# Replacements in an antibody Fv against cytochrome b-c1 complex subunit 7-2

A methionine near the end of a target helix lay among aromatic side chains from both chains of the starting antibody. The target was mitochondrial cytochrome b-c1 complex subunit 7-2 of Arabidopsis thaliana. All structures and binding effects described here were computed, and none was measured.

Target: MASFLQRLVDPRKNFLARMHMKSVSNRLRRYGLRYDDLYDPLYDLDIKEALNRLPREIVDARNQRLMRAMDLSMKHEYLPDNLQAVQTPFRSYLQDMLALVKRERAEREALGALPLYQRTIP

Starting Fv: VH: EVQLVQSGAEVKKPGASVKVSCKASGYDFILSFVHWVRQAPGQGLEWIGYIAAYSGKATYARKFQGRVTMTADTSTSTVYMELSSLRSEDTAVYYCARNRFLNFHVFPYWGQGTLVTVSS VL: DVQVTQSPSSLSASVGDRVTITCRSSQSLLDDDGFNYLSWYLHKPGKAPQLLIYEASTRASGVPDRFSGSGSGTDFTLTISSLQPEDFATYYCQQYYSRSYTFGQGTKVEIK

This is the structural model for those sequences.
């Protein structure tokens, strides 16, 4: 569990956490990104699997946000203020699928990690 | 795992062209910038340009404008850099390099390098 | 184009020495969010360059903690707190503030 991240993004637990979340929110808005867009499928097969299972339109929207952020970053620009204001940086689309994928992987590893006669094979 | 595998060494005569390939392993090729950097013998690193994989749009260093062309093939996850009107000072090891996810300006991933030798 | 100039061009040091390399930019590399657009790379002959530091002070994954970066605006420093035999290499700073990614001339570090 990423309890460190939960502490950093929970505004009710710490004054410094609220300052950090505000800074993260501002940066995400400037590039038109959501927090879930920051998950890198290259180094985490659960992320890759979750993205493969999400509806195509959600993945396409994620990719369009990422491509826009790439373009803005290379130009050293931000979204116009009116577009920054309508961003929803913390609206999640990945977390439920990721939790499911992690649960399924843990079940497979538990079955494979036991000797054959001790496995809980259905 | 990220891997960039470049084409093999090339020997060319002055005035010719060379096309170096860089095949990326990875599932987010479309979300990458691929940079080209060279090092001539006894010299430092020199940035040549980059290509945005999702659009095929490239930006070239001023020194190479007009002589370099970069292209991307998303179906094979391969980037190409072509350098024309070769001169002896173009003899160098050519590297492709790729950004980390969401850190578009730094290149932690590098190809093995391709030696291009230009001799008469 | 933004230019970066390194100093010194070369140095010799013993294992265990503290080594500092400086990089000066022709213009400020500091963005509106307080991030400096400067990286440090290590390069050994026959090998690909290796990223050490980005955003002036952030250590890349897998880089030993003896490497640190500091500075802001136009003046930057790479520090190796205790030089090891494997640190023999040429070190490059690289700006990425503009669309033209400029490397410094390099600093060759030789182990005595």
């Amino acid at each position: 569990m990423a309890s460190f991240l939960q502490r950093l993004v929970d505004p009710r637990k710490n004054f410094l956490a609220r300052m950090h979340m505000k800074s993260v929110s501002n940066r995400l808005r400037r590039y038109g990104l959501r927090y879930d867009d920051l998950y890198d499928p290259l180094y985490d097969l659960d992320i890759k699997e979750a993205l493969n299972r999400l509806p195509r339109e959600i993945v396409d929207a994620r990719n369009q946000r990422l491509m826009r952020a790439m373009d803005l970053s290379m130009k050293h620009e931000y979204l116009p203020d009116n577009l920054q204001a309508v961003q929803t940086p913390f609206r999640s689309y990945l977390q439920d699928m990721l939790a499911l994928v992690k649960r399924e992987r843990a079940e497979r590893e538990a079955l494979g990690a036991l000797p054959l006669y001790q496995r809980t094979i259905p | 795992e990220v891997q960039l595998v470049q084409s093999g060494a090339e020997v060319k005569k002055p005035g010719a062209s060379v096309k170096v390939s860089c095949k990326a392993s990875g599932y987010d090729f479309i979300l990458s910038f691929v940079h080209w950097v060279r090092q001539a013998p006894g010299q430092g690193l020199e940035w040549i340009g980059y290509i945005a994989a999702y659009s095929g749009k490239a930006t070239y260093a001023r020194k190479f404008q007009g002589r370099v062309t970069m292209t991307a093939d998303t179906s094979t996850s391969t980037v190409y850099m072509e350098l024309s009107s070769l001169r002896s000072e173009d003899t160098a090891v050519y590297y492709c390099a790729r950004n980390r996810f969401l850190n578009f300006h730094v290149f932690p991933y590098w190809g093995q390098g391709t030696l291009v030798t230009v001799s008469s | 184009d933004v230019q970066v100039t390194q100093s010194p061009s070369s140095l010799s040091a013993s294992v265990g020495d503290r080594v500092t390399i400086t990089c000066r930019s022709s213009q400020s590399l500091l963005d509106d969010d307080g991030f400096n657009y400067l990286s440090w790379y290590l390069h050994k002959p026959g090998k690909a360059p290796q990223l050490l530091i980005y955003e002036a002070s952030t250590r890349a994954s897998g880089v030993p903690d003896r490497f640190s970066g500091s500075g802001s605006g136009t003046d930057f420093t790479l520090t190796i707190s205790s030089l090891q035999p494997e640190d023999f290499a040429t070190y490059y700073c690289q700006q990425y503030y503009s669309r033209s990614y400029t490397f410094g001339q390099g600093t060759k570090v030789e182990i005595k």

Numbering is sequential along each chain. Binder residues are marked HC (heavy chain) or LC (light chain), and unmarked residues, such as that methionine, M74, are the target's. Each mutant was built on the best design so far and compared with it.

## LC F35D

LC F35D, in CDR-L1, was predicted to be beneficial and was carried forward. The phenylalanine had packed against R27, whereas the aspartate only grazed R27 and M1. A carboxylate may suit the positive surroundings of an arginine and the target's amino terminus, although it formed no salt bridge here.

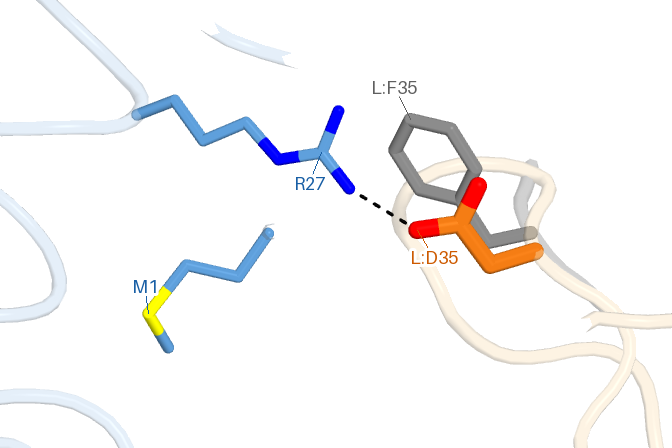
LC F35D beside M1 and R27, with the old side chain gray, the new one orange and target residues blue. Only one of the repeated predictions is pictured each time, with dashes for its possible hydrogen bonds; some don't hold up in repeat predictions, and the text doesn't count them.

## HC F101D and LC Y96S

HC F101D with LC Y96S came out far behind in the prediction, and no reliable pose emerged. In CDR-H3, HC F101 had rested against L38, Y39, D40 and L66, while LC Y96 in CDR-L3 had only brushed H76. Placing an acid beside leucines and D40 was plausibly costly, but the replacements were not tested separately.

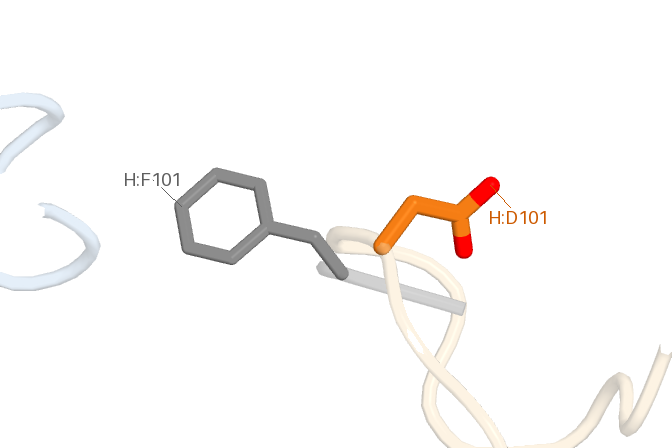
HC F101D, with the old binder laid onto the new pose and no target residue near enough to draw.

## HC S32Y and HC H105R

The mutant carrying HC S32Y and HC H105R underperformed in silico. The CDR-H1 tyrosine, like the serine, hardly reached the target. In CDR-H3, arginine kept the histidine's hydrogen bond to the S73 backbone and traded one to the S73 side chain for one to the M74 backbone. HC L31 lost M67 and M70, perhaps displaced by its bulkier neighbor.

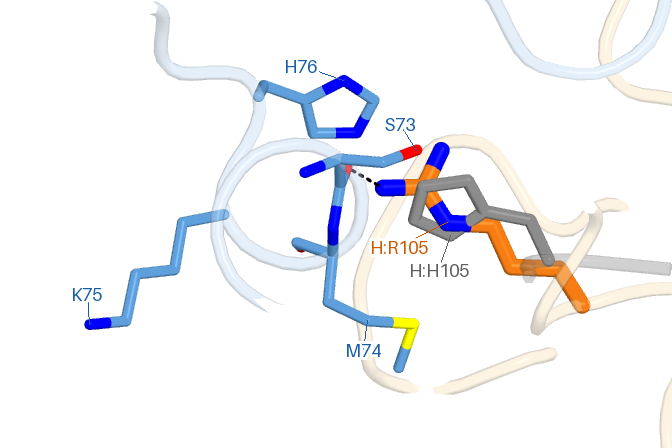
HC H105R with S73, M74, K75 and H76.

## HC F101Y

HC F101Y was inferior by the score. Tyrosine preserved the ring's packing, reached P41, and added hydrogen bonds with Q6, R62 and the D37 backbone. Elsewhere, HC Y54 moved from M67 to D71, HC Y27 left L42, and HC H105 lost its bond to the S73 backbone. These shifts may have outweighed the local gains.

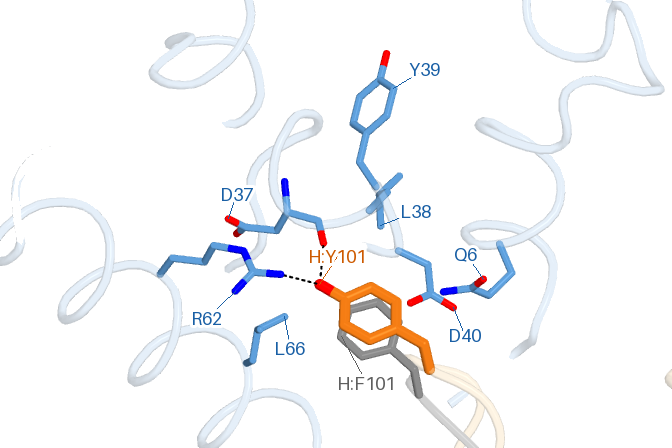
HC F101Y among Q6, D37, L38, Y39, D40, R62 and L66.

## HC I30W and HC F104Y

With HC I30W and HC F104Y, the Fv was expected to be a weaker binder. The CDR-H1 tryptophan kept M67 and added N63, and the CDR-H3 tyrosine exchanged M1 for M74. However, HC L31 lost M67 and M70, and HC L102 lost L66. The larger side chains may have kept nearby leucines from settling on the helix.

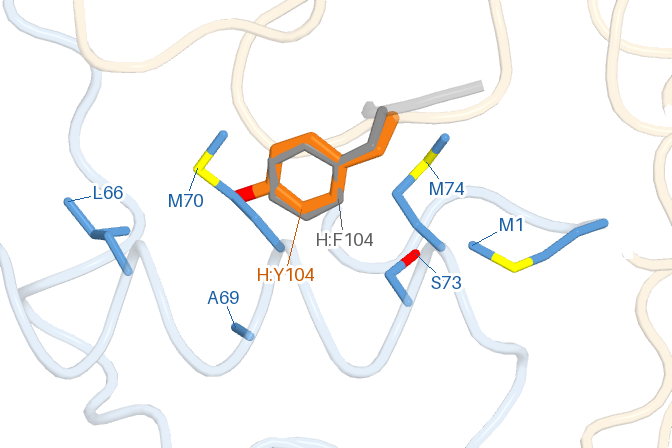
HC F104Y with M1, L66, A69, M70, S73 and M74.

## HC Y54W and HC H105Y

Combining HC Y54W with HC H105Y was predicted to be deleterious. The CDR-H2 tryptophan covered M67 and M70 as tyrosine had, and HC Y105 retained the bonds to S73 while reaching M1 and H76. HC L31 lost M70, but the contacts offered no clear explanation.

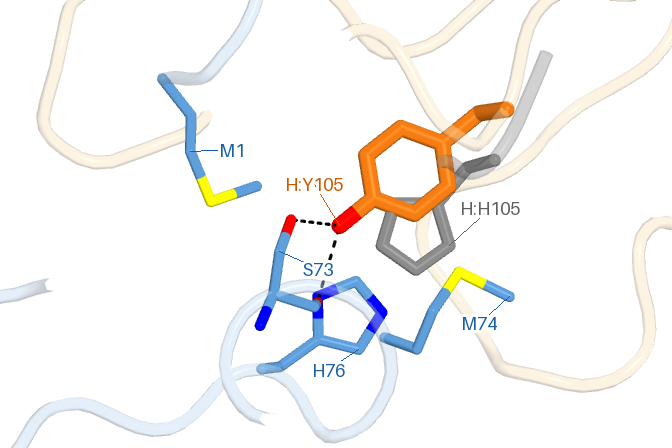
HC H105Y with M1, S73, M74 and H76.

## HC F101M and LC S98R

HC F101M with LC S98R underperformed by a wide margin in silico. The CDR-L3 arginine packed against H76, which serine had only skimmed. Methionine stayed on D40 but gave up L38, Y39 and L66, while HC I30 and HC L31 left M67. A flexible chain may be a poor substitute for a broad ring on this patch.

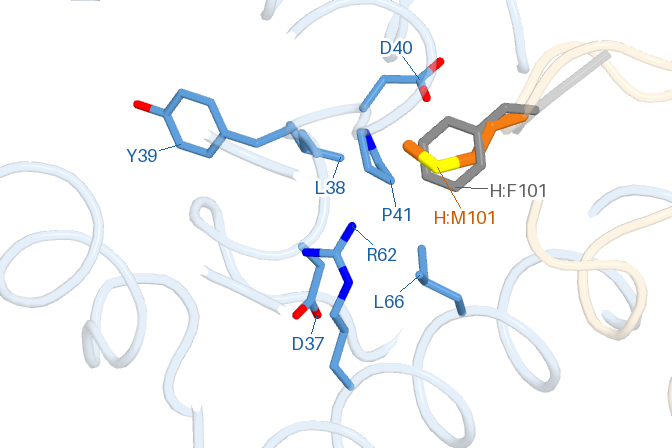
HC F101M among D37, L38, Y39, D40, P41, R62 and L66.

## HC H105F and LC D33W

HC H105F with LC D33W was far inferior by the score and could not be placed reliably on the target. HC H105 had hydrogen-bonded to S73, and LC D33 in CDR-L1 had formed a salt bridge with R30 and a hydrogen bond with Y78. Losing polar partners at both sites probably hurt, though their shares could not be separated.

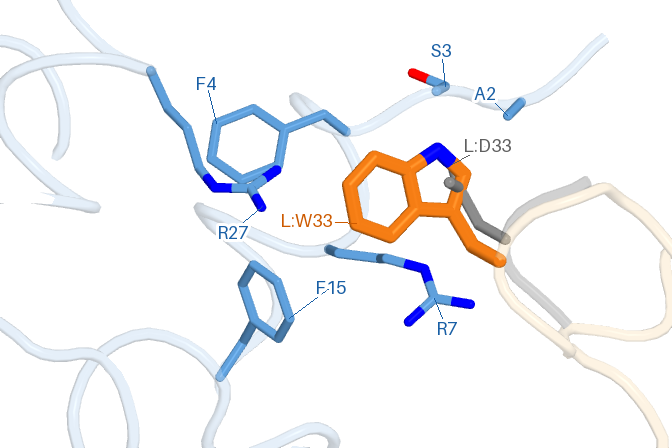
LC D33W with A2, S3, F4, R7, F15 and R27, the old binder laid onto the new pose.

## HC H105R and LC Y101F

HC H105R with LC Y101F came out ahead in the prediction, and both were kept. Where histidine had hydrogen-bonded only to S73, arginine bonded to H76 and the backbones of S73 and M74. LC F101 in CDR-L3 still lay against M74, and LC R99 joined it.

Backbone carbonyls at the end of a helix are natural partners for arginine, and dropping a hydroxyl may suit a methionine contact. Since HC H105R had also appeared in a losing pair, it could not be credited on its own.

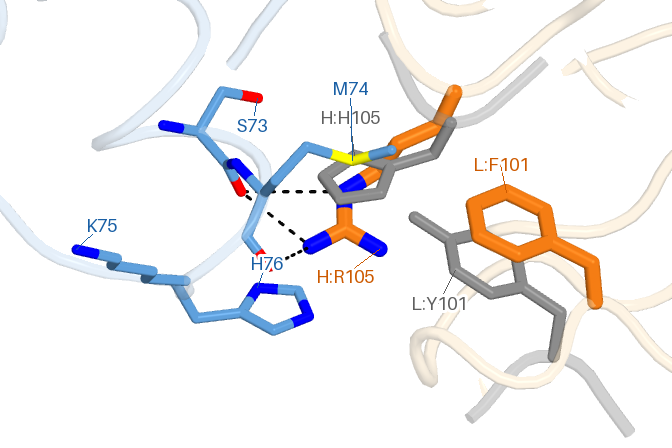
HC H105R and LC Y101F with S73, M74, K75 and H76.

## HC F101Y alongside HC R105 and LC F101

On this background, HC F101Y was predicted to be neutral and was not kept. Tyrosine retained the ring's contacts, added P41, and bonded to Q6, R62 and the backbones of D37 and Y39. The new bonds may only have repaid the cost of taking a hydroxyl out of water.

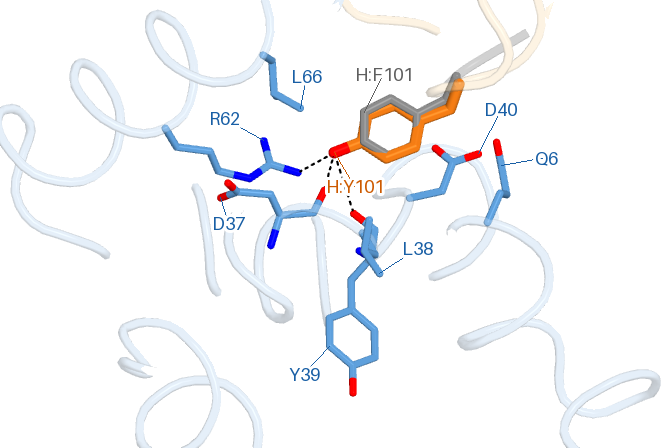
HC F101Y with Q6, D37, L38, Y39, D40, R62 and L66.

## HC A52K and HC F104P

The mutant with HC A52K and HC F104P was expected to be a stronger binder and became the best design so far. In CDR-H2, alanine had made no lasting contact, whereas lysine reached D71 to form a salt bridge. In CDR-H3, phenylalanine had covered M1, A69, M70 and S73, and proline sat on M70 and M74. The charge pair and a stiffer loop may each have helped.

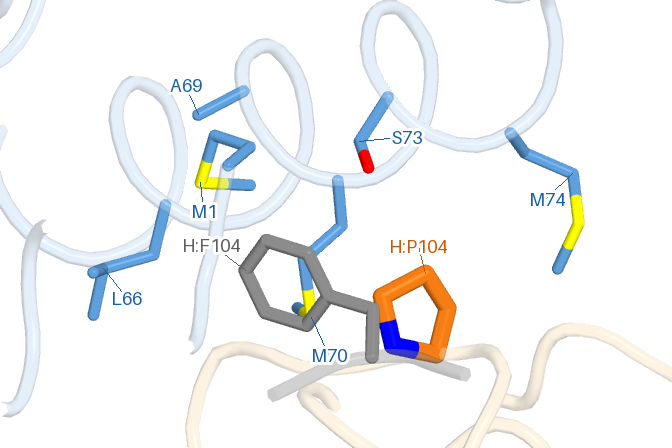
HC F104P with M1, L66, A69, M70, S73 and M74.

## HC K52A and HC F101Y

HC K52A with HC F101Y came out about level in the prediction, and neither was adopted. The salt bridge to D71 disappeared, while tyrosine again bonded to R62 and the D37 and Y39 backbones, and HC Y27 gained D40 and L42. Either these gains offset the loss, or the salt bridge had contributed little.

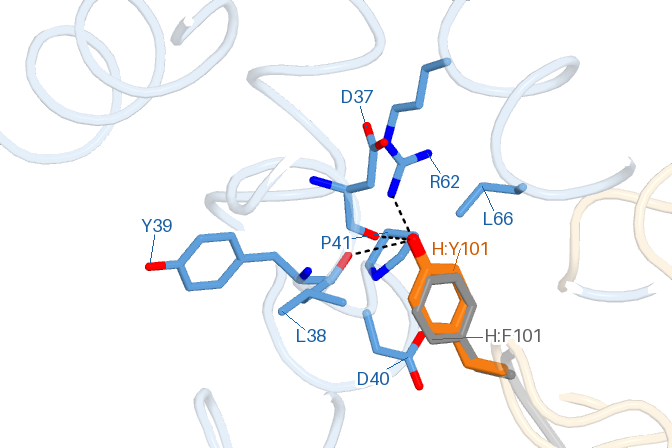
HC F101Y among D37, L38, Y39, D40, P41, R62 and L66.

## HC F33M and HC F101R

HC F33M with HC F101R was predicted to be deleterious. In CDR-H1, methionine kept M70 but lost M74. Arginine bonded to the backbone from D37 to Y39, yet gave up the ring's packing against L38, Y39 and L66 and brought a positive charge close to R62. Thinner hydrophobic contact and repulsion were both plausible costs.

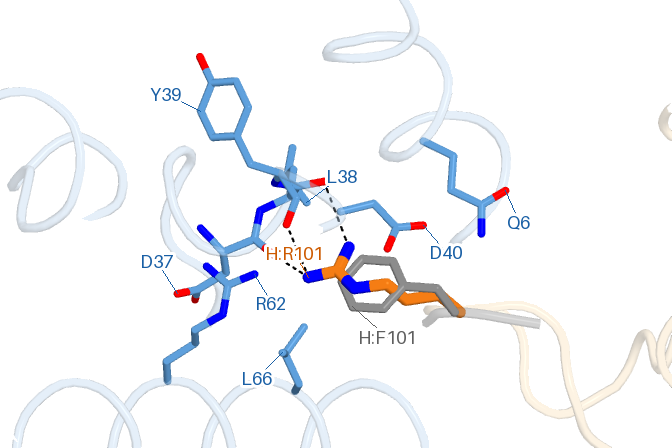
HC F101R with Q6, D37, L38, Y39, D40, R62 and L66.

## HC F101Y alongside HC K52 and HC P104

With HC K52 left in place, HC F101Y performed about the same in silico as the best design so far, and phenylalanine stayed. Tyrosine gained P41 and its bonds to D37, Y39 and R62, but its backbone lost the bond to Q6. Extra hydrogen bonds here again brought no predicted advantage.

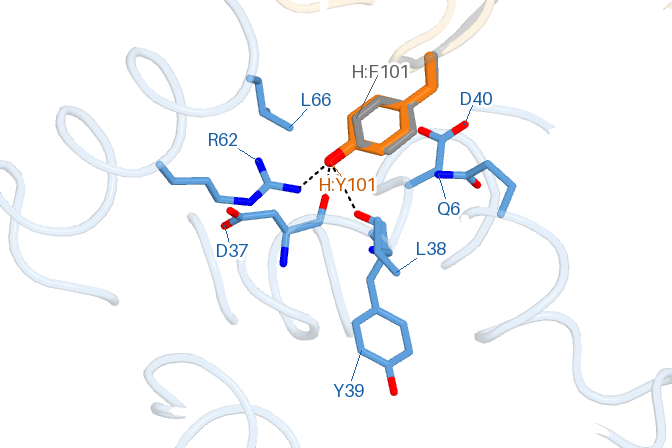
HC F101Y beside Q6, D37, L38, Y39, D40, R62 and L66.

## HC L102D and HC R105I

The Fv carrying HC L102D and HC R105I was expected to be a much weaker binder, and its pose was uncertain. The leucine had rested on M1, and the arginine had bonded to S73, M74 and H76. An isoleucine side chain cannot make such bonds, and aspartate put a charge in largely nonpolar surroundings, so either could have been responsible.

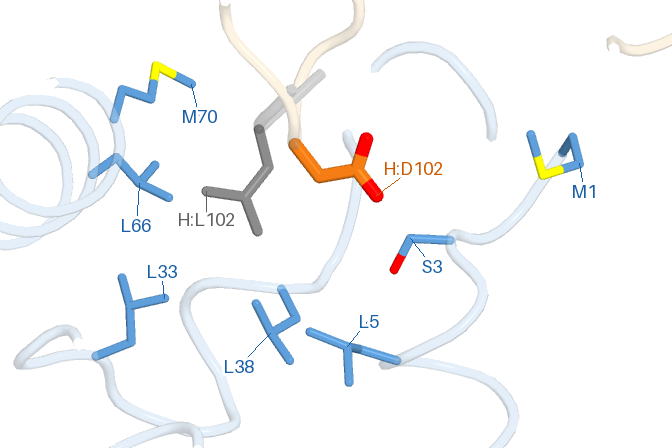
HC L102D with M1, S3, L5, L33, L38, L66 and M70.

## LC D33F and LC E55K

LC D33F with LC E55K came out slightly behind in the prediction. The aspartate's salt bridge to R27 and hydrogen bond to Y31 gave way to ring packing against R27, R30 and Y78. In CDR-L2, lysine lost the glutamate's contact with S3. LC D35 took over the bridge to R27, which may have limited the damage.

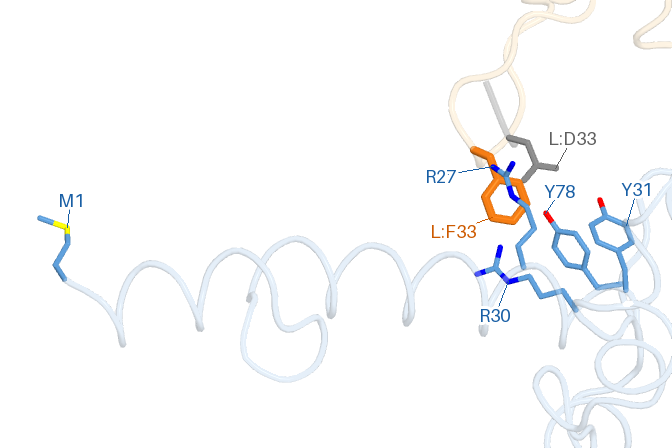
LC D33F with M1, R27, R30, Y31 and Y78.

## HC P104F and LC D35Y

HC P104F with LC D35Y greatly underperformed in silico. Phenylalanine kept the proline's contacts and added M1 and S73. Tyrosine gave up the aspartate's bond to the M1 backbone for contacts with S3, F4 and R7, and CDR-H3 lost contacts with A2 and Q6. The contacts did not explain so large a drop, though both rings may have crowded the target's amino terminus.

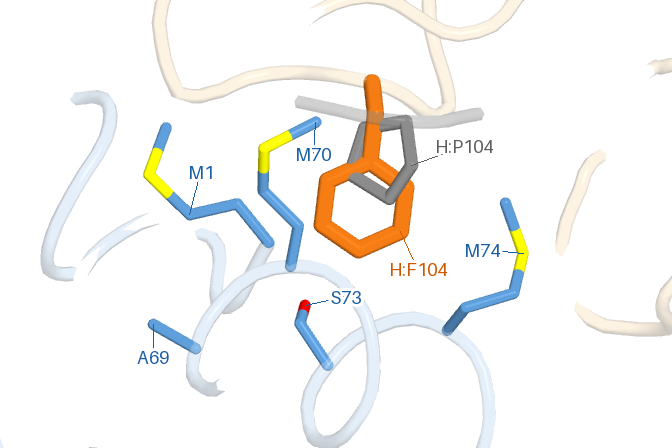
HC P104F with M1, A69, M70, S73 and M74.

## The design with HC A52K, HC F104P, HC H105R, LC F35D and LC Y101F

The overall best design carried these five replacements. It came out far ahead of the starting Fv in the prediction, with a confidently modelled interface.

Final Fv: VH: EVQLVQSGAEVKKPGASVKVSCKASGYDFILSFVHWVRQAPGQGLEWIGYIKAYSGKATYARKFQGRVTMTADTSTSTVYMELSSLRSEDTAVYYCARNRFLNPRVFPYWGQGTLVTVSS VL: DVQVTQSPSSLSASVGDRVTITCRSSQSLLDDDGDNYLSWYLHKPGKAPQLLIYEASTRASGVPDRFSGSGSGTDFTLTISSLQPEDFATYYCQQYYSRSFTFGQGTKVEIK

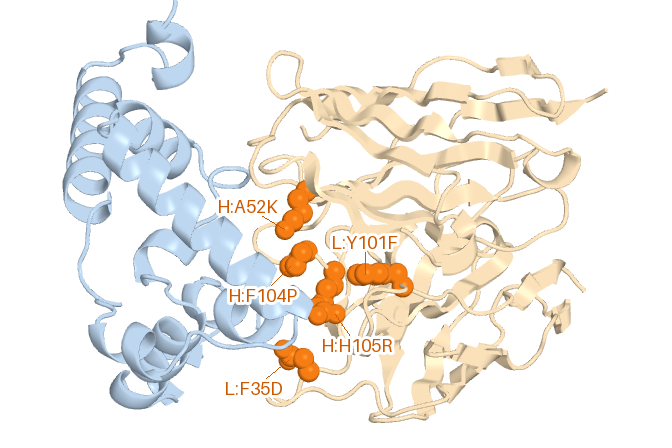
The final complex, with the target pale blue, the binder pale orange and side chains that differ from the start as orange spheres.

## What this target wants from a binder

The predictions favored hydrophobic cover along the helix bearing L66, M67, M70 and M74, supplied by HC L31, HC F33, HC Y50, HC Y54, HC P104 and LC F101. They also favored a plain aromatic ring at HC 101, against L38, Y39, D40 and L66. Tyrosine there was at best neutral, and mutants containing aspartate, methionine or arginine all fell behind.

Around that core, the preferred design had a hydrogen-bond donor, HC R105, at the helix end, and acids at LC 33 and LC 35 toward R27 and the amino terminus. HC K52 paired with D71, though its own value remained uncertain. Mostly on the evidence of paired replacements, the predictions disfavored nonpolar side chains at HC 105, an acid at HC 102, and added aromatic bulk near HC L31 or at HC 104 and LC 35, even where that bulk made new contacts.